The target is a bacterial addiction module antidote protein of the HigA family.

Target sequence: MKTRDRRPTSVGEMLKEEFLLPLGLTQREFAEHLGLEVKAINRLVNNKTSISPIMALKIASALGTTPEFWMNLQIANDLWELKNSDIELPRPISA

Starting nanobody binder, numbered sequentially along the chain: QVQLQESGGGLVQAGGSLRLSCAASGSISGVIYMGWYRQAPGKEREFVATIFGSGSTKYADSVKGRFTISRDNAKNTVYLQMNSLKPEDTAVYYCAVLRLSVSSPVAVDLYWGQGTQVTVSS

Computed backbone of the complex, before any changes:
């Protein structure tokens, strides 16, 4: 079933477009700051992986957000995707 | 809404100094970072410096050691002290603020000032 809700900004898009690019940070520089391989940041930026709670903590600490911001963004994207898929949902419980 | 008012631009000789100010007003809760960008004629806008809520700072390589960003939290004002100015620093300087959106808990808004001209003559 299609929904009228707009697709939320992806986690990767948010990280790249609203943080890394405006701050003049390359993915490599950011990965080094977090103690990670650049591939891990690249996969996140390109939406090839979901953000984990530990990654959200690290990114939030580095960028001055809450970790909940990133986790809630991931949840919003995941729910939007499912709501716009062919998933079959149970009906409400009734008497 | 965030309103940004820049000041302090002008004409200065190479080797001179200027101090830019950017006062933020309006809905300023939820600010993540404040910063300075610049755009020279025929070039893309480029990052200059940023300051986070923590007080941590980041600088473009081209300005490290010459420019200092600072913040007065009581006034919600960010400053850019520009020393040892060079002709290549000539640009329109823009203040920017990234904040959490008031309309969505998973969105941000990036606000820009109108810019202030800095001209460094040889």
């Amino acid at each position: 079933m299609k929904t009228r809700d707009r697709r939320p900004t992806s986690v990767g898009e948010m990280l790249k477009e609203e943080f890394l690019l405006p701050l003049g940070l390359t993915q490599r520089e950011f990965a080094e700051h977090l103690g990670l391989e650049v591939k891990a940041i690249n996969r996140l930026v390109n939406n090839k992986t979901s953000i984990s709670p530990i990654m959200a903590l690290k990114i939030a600490s580095a960028l001055g957000t809450t970790p909940e911001f990133w986790m809630n963004l991931q949840i919003a994207n995941d729910l939007w995707e499912l709501k716009n898929s062919d998933i079959e949902l149970p009906r409400p419980i009734s008497a | 809404q965030v309103q940004l008012q820049e000041s302090g631009g002008g004409l200065v000789q190479a080797g001179g100094s200027l101090r830019l100010s950017c006062a933020a007003s309006g809905s300023i809760s939820g600010v993540i970072y404040m910063g300075w960008y610049r755009q020279a004629p025929g070039k893309e806008r480029e990052f200059v410096a940023t300051i986070f809520g923590s007080g941590s700072t980041k600088y473009a390589d081209s300005v490290k050691g010459r420019f200092t960003i600072s913040r007065d939290n009581a006034k919600n004002t960010v400053y850019l002290q520009m020393n040892s100015l060079k002709p290549e620093d000539t640009a329109v300087y823009y203040c920017a603020v990234l904040r959490l959106s008031v309309s969505s808990p998973v969105a941000v808004d990036l606000y820009w000032g109108q810019g202030t001209q800095v001209t460094v003559s040889s």

Every structure and binding effect described here is a computed prediction, and none has been measured.

Does changing the binder's leucine 98 to isoleucine and leucine 100 to phenylalanine leave binding intact? No, it is predicted to impair binding severely. In the starting design, our incumbent, these CDR3 leucines rest against the target's Phe19 and Phe69, respectively. Both replacements are hydrophobic, but one branches closer to the backbone and the other is bulkier. The candidate has no reliable pose to show whether either shape is the problem.

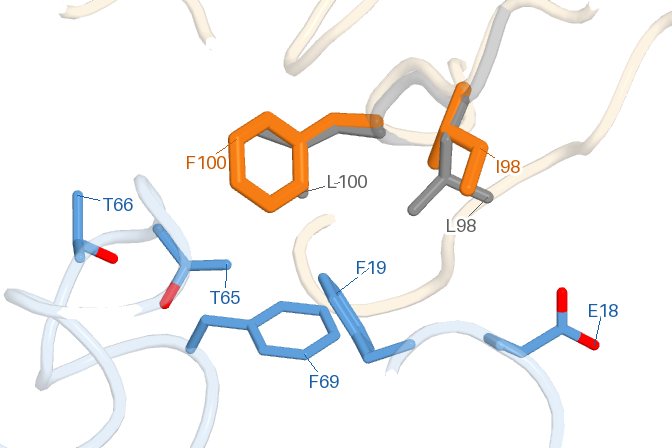
Leucine 98 to isoleucine and leucine 100 to phenylalanine, overlaid on the incumbent's pose near Phe19 and Phe69, with old side chains gray, new ones orange and target residues blue. Dashes in these pictures mark polar contacts in a single prediction; some don't hold up in repeat predictions, and the text doesn't count them.

Does a candidate with leucine 98 to glycine and valine 106 to threonine bind less well than the incumbent? Yes, far less well, by prediction. Glycine removes the side chain that meets target Phe19, while threonine adds a hydroxyl where the CDR3 valine sits against target Asn72 and Leu73. Either could cost nonpolar contact, but the modelled complex is too uncertain to tell.

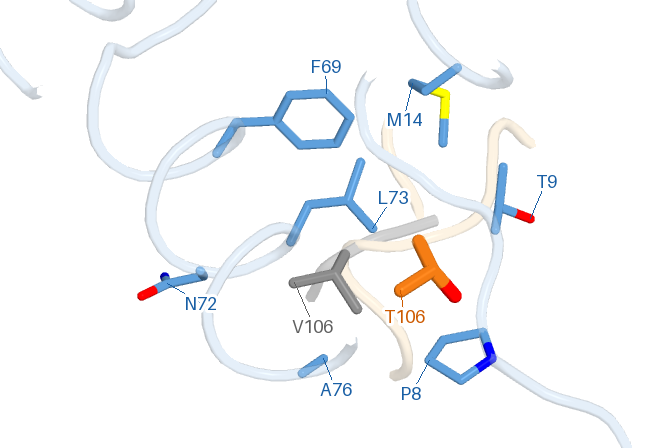
Valine 106 to threonine, with target Phe69, Asn72 and Leu73.

Is the binder worse with isoleucine 32 to tyrosine and valine 106 to isoleucine? Yes, its predicted binding is much worse. Ile32, in CDR1, lies against the target's Phe19 and Thr65, where a large ring may be hard to fit. The substitution at 106 adds just one carbon beside target Asn72 and Leu73. No dependable pose emerges, so crowding remains a guess.

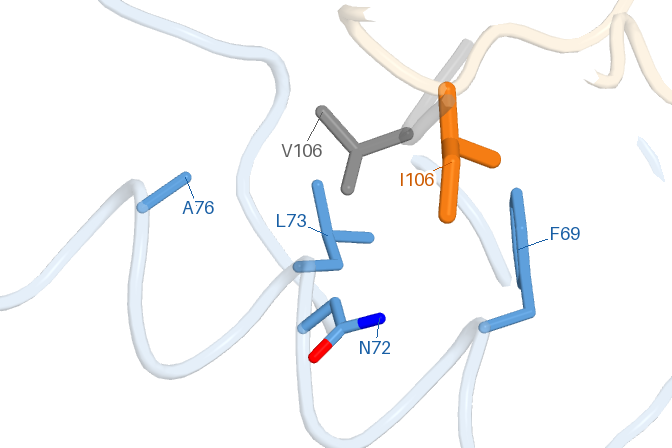
Valine 106 to isoleucine, overlaid on the incumbent's pose beside target Asn72 and Leu73.

Are lysine 58 to alanine and valine 108 to tyrosine going to weaken binding? Yes, a large loss is expected. The binder's Lys58, in CDR2, hydrogen-bonds to the backbone of target Leu23 and leans on Leu25, and an alanine side chain cannot donate that bond. Val108, in CDR3, nestles among target Met14, Glu18 and Phe69, which may leave little room for tyrosine. The candidate cannot be placed with confidence.

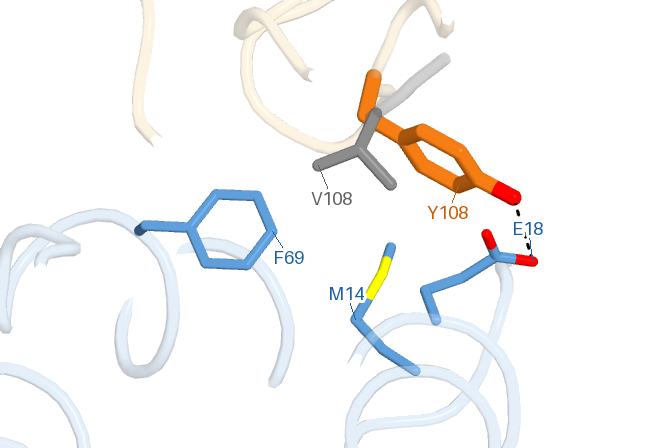
Valine 108 to tyrosine, among target Met14, Glu18 and Phe69.

Do leucine 98 to tyrosine and leucine 110 to proline favor or disfavor binding? The prediction is that they strongly disfavor it. Tyrosine brings a bulky ring to the contact with target Phe19. The binder's Leu110 only grazes target Glu18, but proline restricts the backbone and removes its amide hydrogen, so it could disturb CDR3 as a whole. There is no trustworthy structure to check this against.

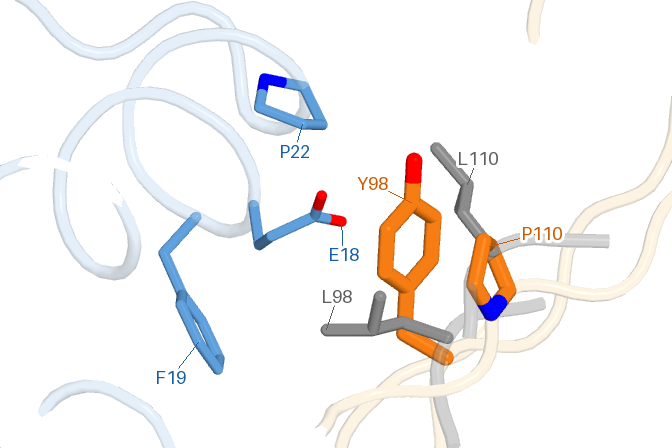
Leucine 98 to tyrosine and leucine 110 to proline, near target Glu18, Phe19 and Pro22.

Does binding survive isoleucine 32 to tyrosine together with tyrosine 33 to phenylalanine? No, modelled binding suffers badly, and the pose is uncertain. The binder's Tyr33, in CDR1, touches target Phe19 and Leu23 and hydrogen-bonds to the backbone of Glu18. Phenylalanine keeps the ring but lacks the hydroxyl. Tyrosine at 32 has now appeared in two poor candidates, which casts suspicion on it without isolating its effect.

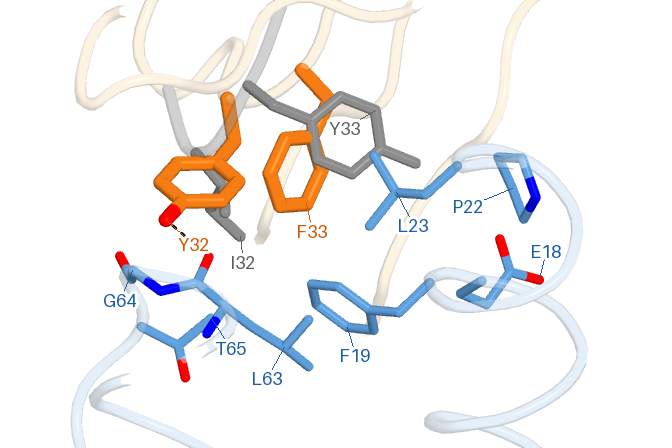
Isoleucine 32 to tyrosine and tyrosine 33 to phenylalanine, near target Glu18, Phe19, Leu23 and Thr65.

Does the nanobody bind less well with isoleucine 32 to leucine and leucine 98 to alanine? Yes, it is predicted to bind far less well. Both original side chains press on target Phe19. Reshaping one and trimming the other to a methyl group could leave that ring poorly covered, although no convincing pose is available to confirm it.

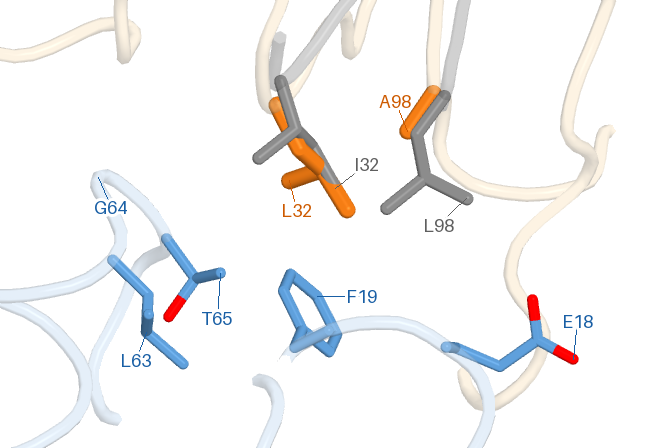
Isoleucine 32 to leucine and leucine 98 to alanine, around target Phe19.

Is a candidate with tyrosine 33 to aspartate and leucine 98 to arginine a worse binder? Yes, much worse in the prediction, with no settled pose. Arginine could in principle pair with target Glu18. Aspartate, however, replaces a ring lying on target Phe19 and Leu23 with a short, charged group that would be costly to bury. The result says little about arginine alone.

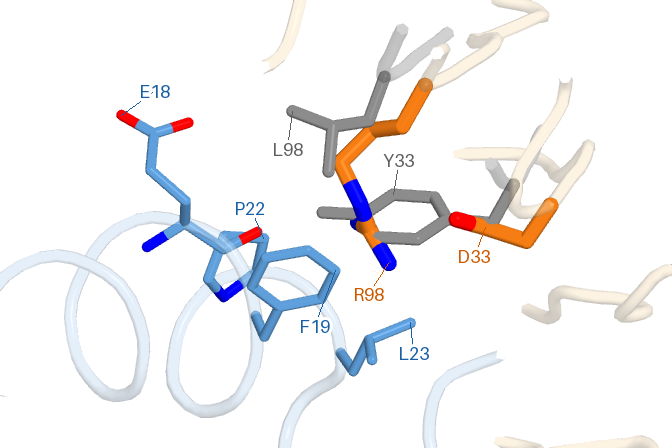
Tyrosine 33 to aspartate and leucine 98 to arginine, near target Glu18, Phe19 and Leu23.

Will phenylalanine 52 to tyrosine and leucine 98 to phenylalanine make binding worse? Yes, it is expected to be far worse. The binder's Phe52, in CDR2, sits against target Leu23 and Leu63, whose side chains offer a hydroxyl no partner. Phenylalanine at 98 adds bulk next to target Phe19. Both are plausible strains, and the unresolved pose cannot separate them.

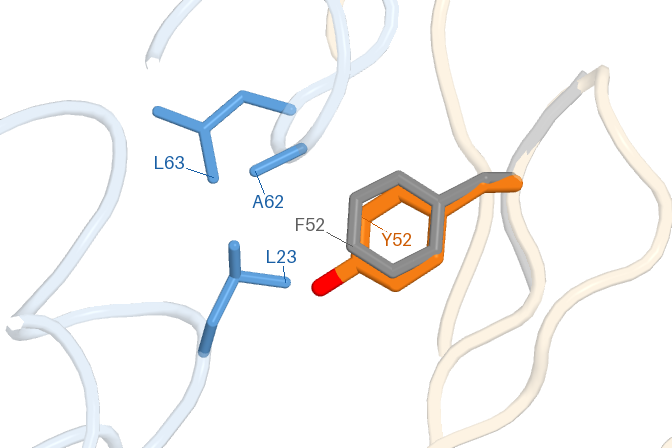
Phenylalanine 52 to tyrosine, overlaid on the incumbent's pose beside target Leu23 and Leu63.

Do leucine 98 to glycine and valine 102 to serine help or hinder binding? They hinder it greatly, according to the prediction. The binder's Val102, in CDR3, has no consistent contact with the target, so the likelier cause is glycine, which gives up the contact with target Phe19 and loosens the loop. This candidate also lacks a reliable pose, and an indirect effect of serine remains possible.

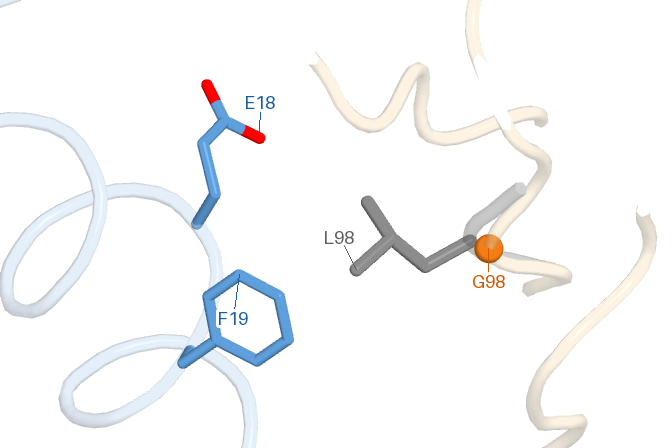
Leucine 98 to glycine, overlaid on the incumbent's pose near target Glu18 and Phe19.

Do lysine 58 to arginine and leucine 98 to lysine leave binding intact? Yes, and they are predicted to improve it. The binder's Arg58 keeps the contact with target Leu25 and the hydrogen bond to the Leu23 backbone, and its broad guanidinium group also bonds to the backbone of Gly24. Lys98 trades leucine's contact with target Phe19 for a salt bridge to Glu18 and a hydrogen bond to that residue's backbone.

The binder's neighboring residues adjust. Tyr33 loses its bond to target Glu18 and its contact with Phe19, while Val108 picks up target Phe19 and Ile32 reaches target Gly64. The new polar contacts probably explain the gain, though neither substitution can claim it alone. Both are carried forward in the new incumbent.

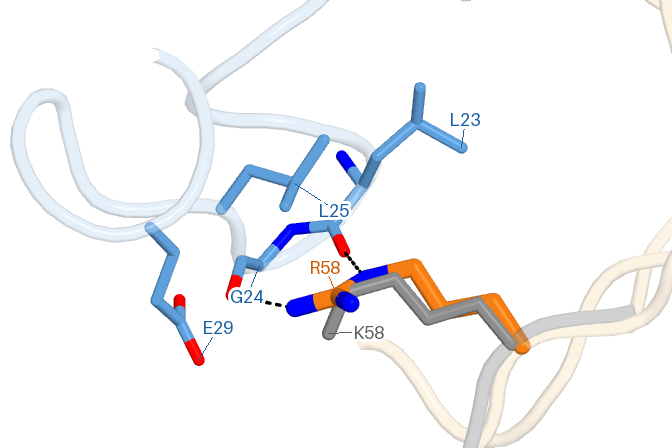
Lysine 58 to arginine, with target Leu23, Gly24, Leu25 and Glu29.

Does a candidate with tyrosine 33 to alanine and leucine 100 to aspartate bind less well than this incumbent? Yes, predicted binding falls sharply and the pose becomes unreliable. Alanine removes the ring that still rests on target Leu23, and aspartate offers a negative charge to the nonpolar ring of target Phe69. Both spots probably need hydrophobic cover.

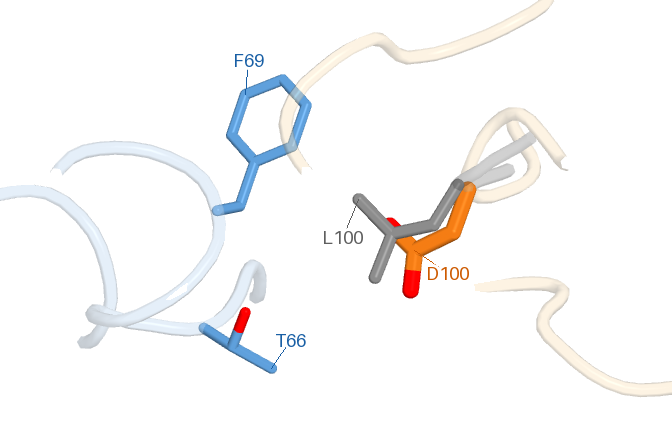
Leucine 100 to aspartate, overlaid on the incumbent's pose near target Thr66 and Phe69.

Is binding worse with phenylalanine 52 to leucine and valine 108 to isoleucine? Yes, it is computed to be much worse. The binder's Leu52 still reaches target Leu63 but loses Leu23, while Ile108 touches the same target residues as valine: Met14, Glu18, Phe19 and Phe69. Elsewhere, binder Tyr33 regains its bond to target Glu18, Phe47 meets target Gly24, and Ile32 leaves target Gly64. The missing ring at 52 is a reasonable suspect, but these small shifts do not fully explain so large a loss.

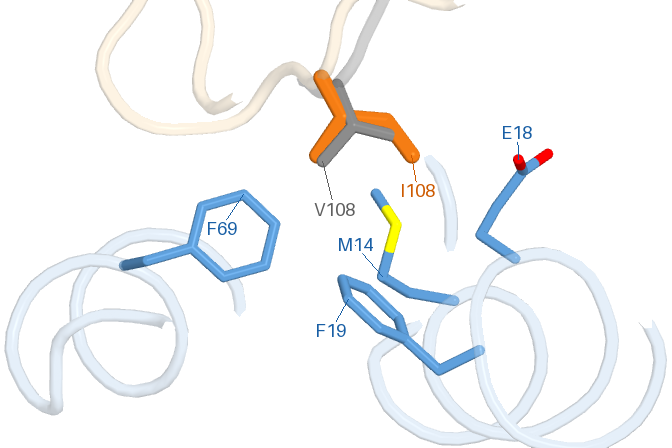
Valine 108 to isoleucine, among target Met14, Glu18, Phe19 and Phe69.

Are glycine 53 to serine and valine 106 to threonine going to weaken binding? No, the candidate is predicted to bind about equally, and the incumbent stays. Position 53, in the binder's CDR2, makes no lasting target contact either way. Threonine, nearly valine's shape, keeps the contacts with target Asn72 and Leu73. This tolerance suggests that glycine at 98 was the main trouble when it accompanied the same threonine earlier.

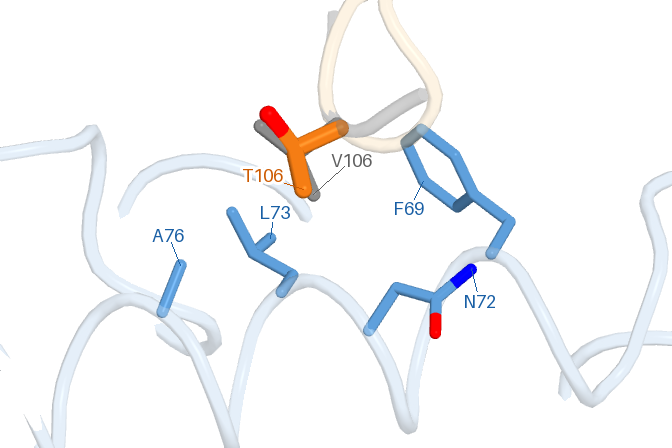
Valine 106 to threonine, beside target Phe69, Asn72, Leu73 and Ala76.

Do tyrosine 33 to phenylalanine and leucine 100 to phenylalanine favor or disfavor binding? They are predicted to favor it. The binder's Phe33 touches target Phe19 as well as Leu23, and the larger Phe100 spans target Thr65 as well as Phe69. Binder Phe47 gains target Gly24, while Ile32 loses target Gly64.

The hydroxyl at 33 may be dispensable now that Lys98 bonds to the target's Glu18 backbone. Each phenylalanine appeared earlier in a poor candidate, with a different partner and before Arg58 and Lys98 were present, so a bad pair need not condemn both its members. The two join the incumbent.

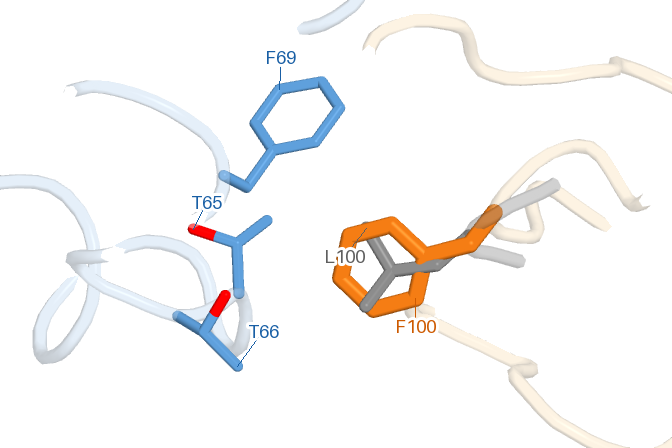
Leucine 100 to phenylalanine, with target Thr65, Thr66 and Phe69.

Do phenylalanine 33 to leucine and proline 105 to asparagine preserve binding? No, they severely impair it in the prediction. Leucine lacks the flat ring that covers target Phe19 and Leu23. The binder's Pro105 merely brushes target Phe69, but its rigidity may help shape CDR3. Without a credible pose, both explanations are tentative.

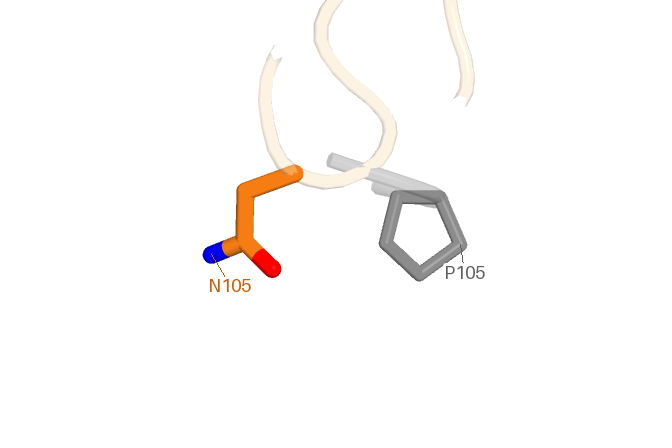
Proline 105 to asparagine, overlaid on the incumbent's pose, with no target residue close enough to draw.

Does the nanobody bind less well with arginine 58 to glutamate and phenylalanine 100 to valine? Yes, it is expected to bind far less well, and its placement is uncertain. In the current incumbent, Arg58 forms a salt bridge with target Glu29 alongside its bonds to the Leu23 and Gly24 backbone. Glutamate cannot donate those bonds and would probably repel Glu29. Valine, meanwhile, may be too short to span target Thr65 and Phe69.

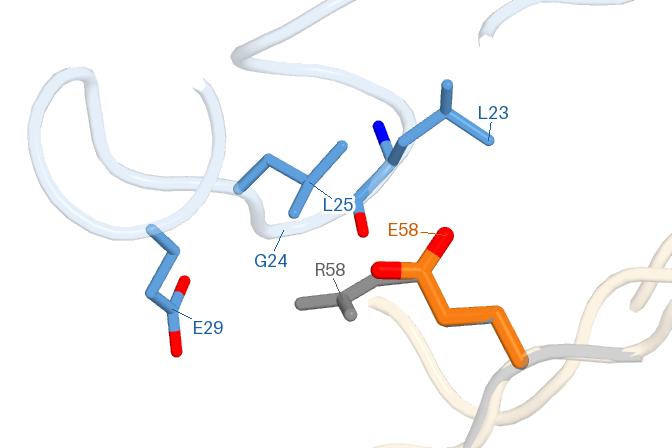
Arginine 58 to glutamate, overlaid on the incumbent's pose near target Leu23, Gly24 and Glu29.

Is a candidate with phenylalanine 100 to leucine and valine 106 to methionine worse at binding? Yes, it is predicted to be worse. The binder's Leu100 keeps target Phe69 but loses Thr65, while Met106 extends beyond target Asn72 and Leu73 to Ala76. Binder Ile32 regains target Gly64, and Phe47 loses target Gly24. The result fits a benefit from the ring at 100, although the flexible methionine may carry its own cost.

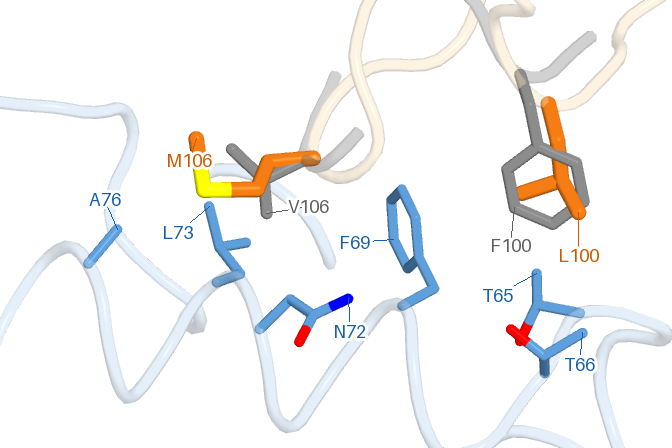
Phenylalanine 100 to leucine and valine 106 to methionine, near target Thr65, Phe69, Leu73 and Ala76.

Will lysine 98 to histidine and alanine 107 to histidine make binding worse? Yes, modelled binding is weaker. The binder's His98 keeps the hydrogen bond to the target's Glu18 backbone and rests against Glu18 and Phe19, but the salt bridge is gone. His107, in CDR3, only skims target Thr9, Met14 and Phe69, adding little over alanine. Histidine is mostly uncharged at neutral pH, so the lost charge pairing is the likeliest cause.

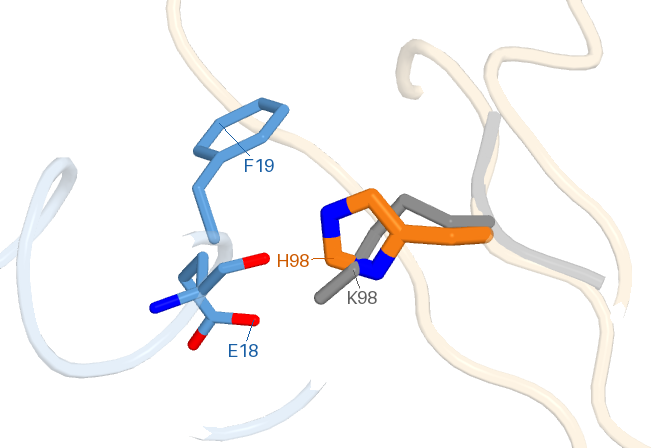
Lysine 98 to histidine, beside target Glu18 and Phe19.

The best design overall carries tyrosine 33 to phenylalanine, lysine 58 to arginine, leucine 98 to lysine and leucine 100 to phenylalanine. It is predicted to bind far better than the starting nanobody, with a confidently modelled interface.

Final sequence: QVQLQESGGGLVQAGGSLRLSCAASGSISGVIFMGWYRQAPGKEREFVATIFGSGSTRYADSVKGRFTISRDNAKNTVYLQMNSLKPEDTAVYYCAVKRFSVSSPVAVDLYWGQGTQVTVSS

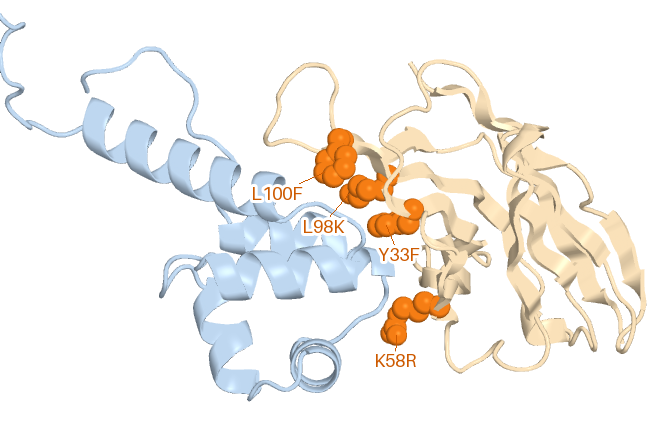
The final complex, with the target pale blue, the binder pale orange and the side chains that differ from the start as orange spheres.

The predictions favor a binder that covers this target's largely helical, hydrophobic patch with well-fitted side chains. That means phenylalanine at 33 against target Phe19 and Leu23, at 52 against Leu23 and Leu63, and at 100 against Thr65 and Phe69. Compact residues fill the remaining spaces: Ile32 by target Phe19 and Thr65, Val108 among Met14, Glu18, Phe19 and Phe69, and valine or threonine at 106 by Asn72 and Leu73. The binder's framework Tyr37, Phe47 and CDR2 Thr50, never varied here, hold the target's stretch from Pro22 to Gly24.

The predictions also favor long, positively charged hydrogen-bond donors at two positions: Lys98 for target Glu18, and Arg58 for target Glu29 and the Leu23 and Gly24 backbone. They argue against acidic residues at 33, 58 or 100, smaller replacements for the three phenylalanines, tyrosine at 32 or 108, and glycine or alanine at 98. Because every candidate changed two residues at once, each single-position preference remains an inference.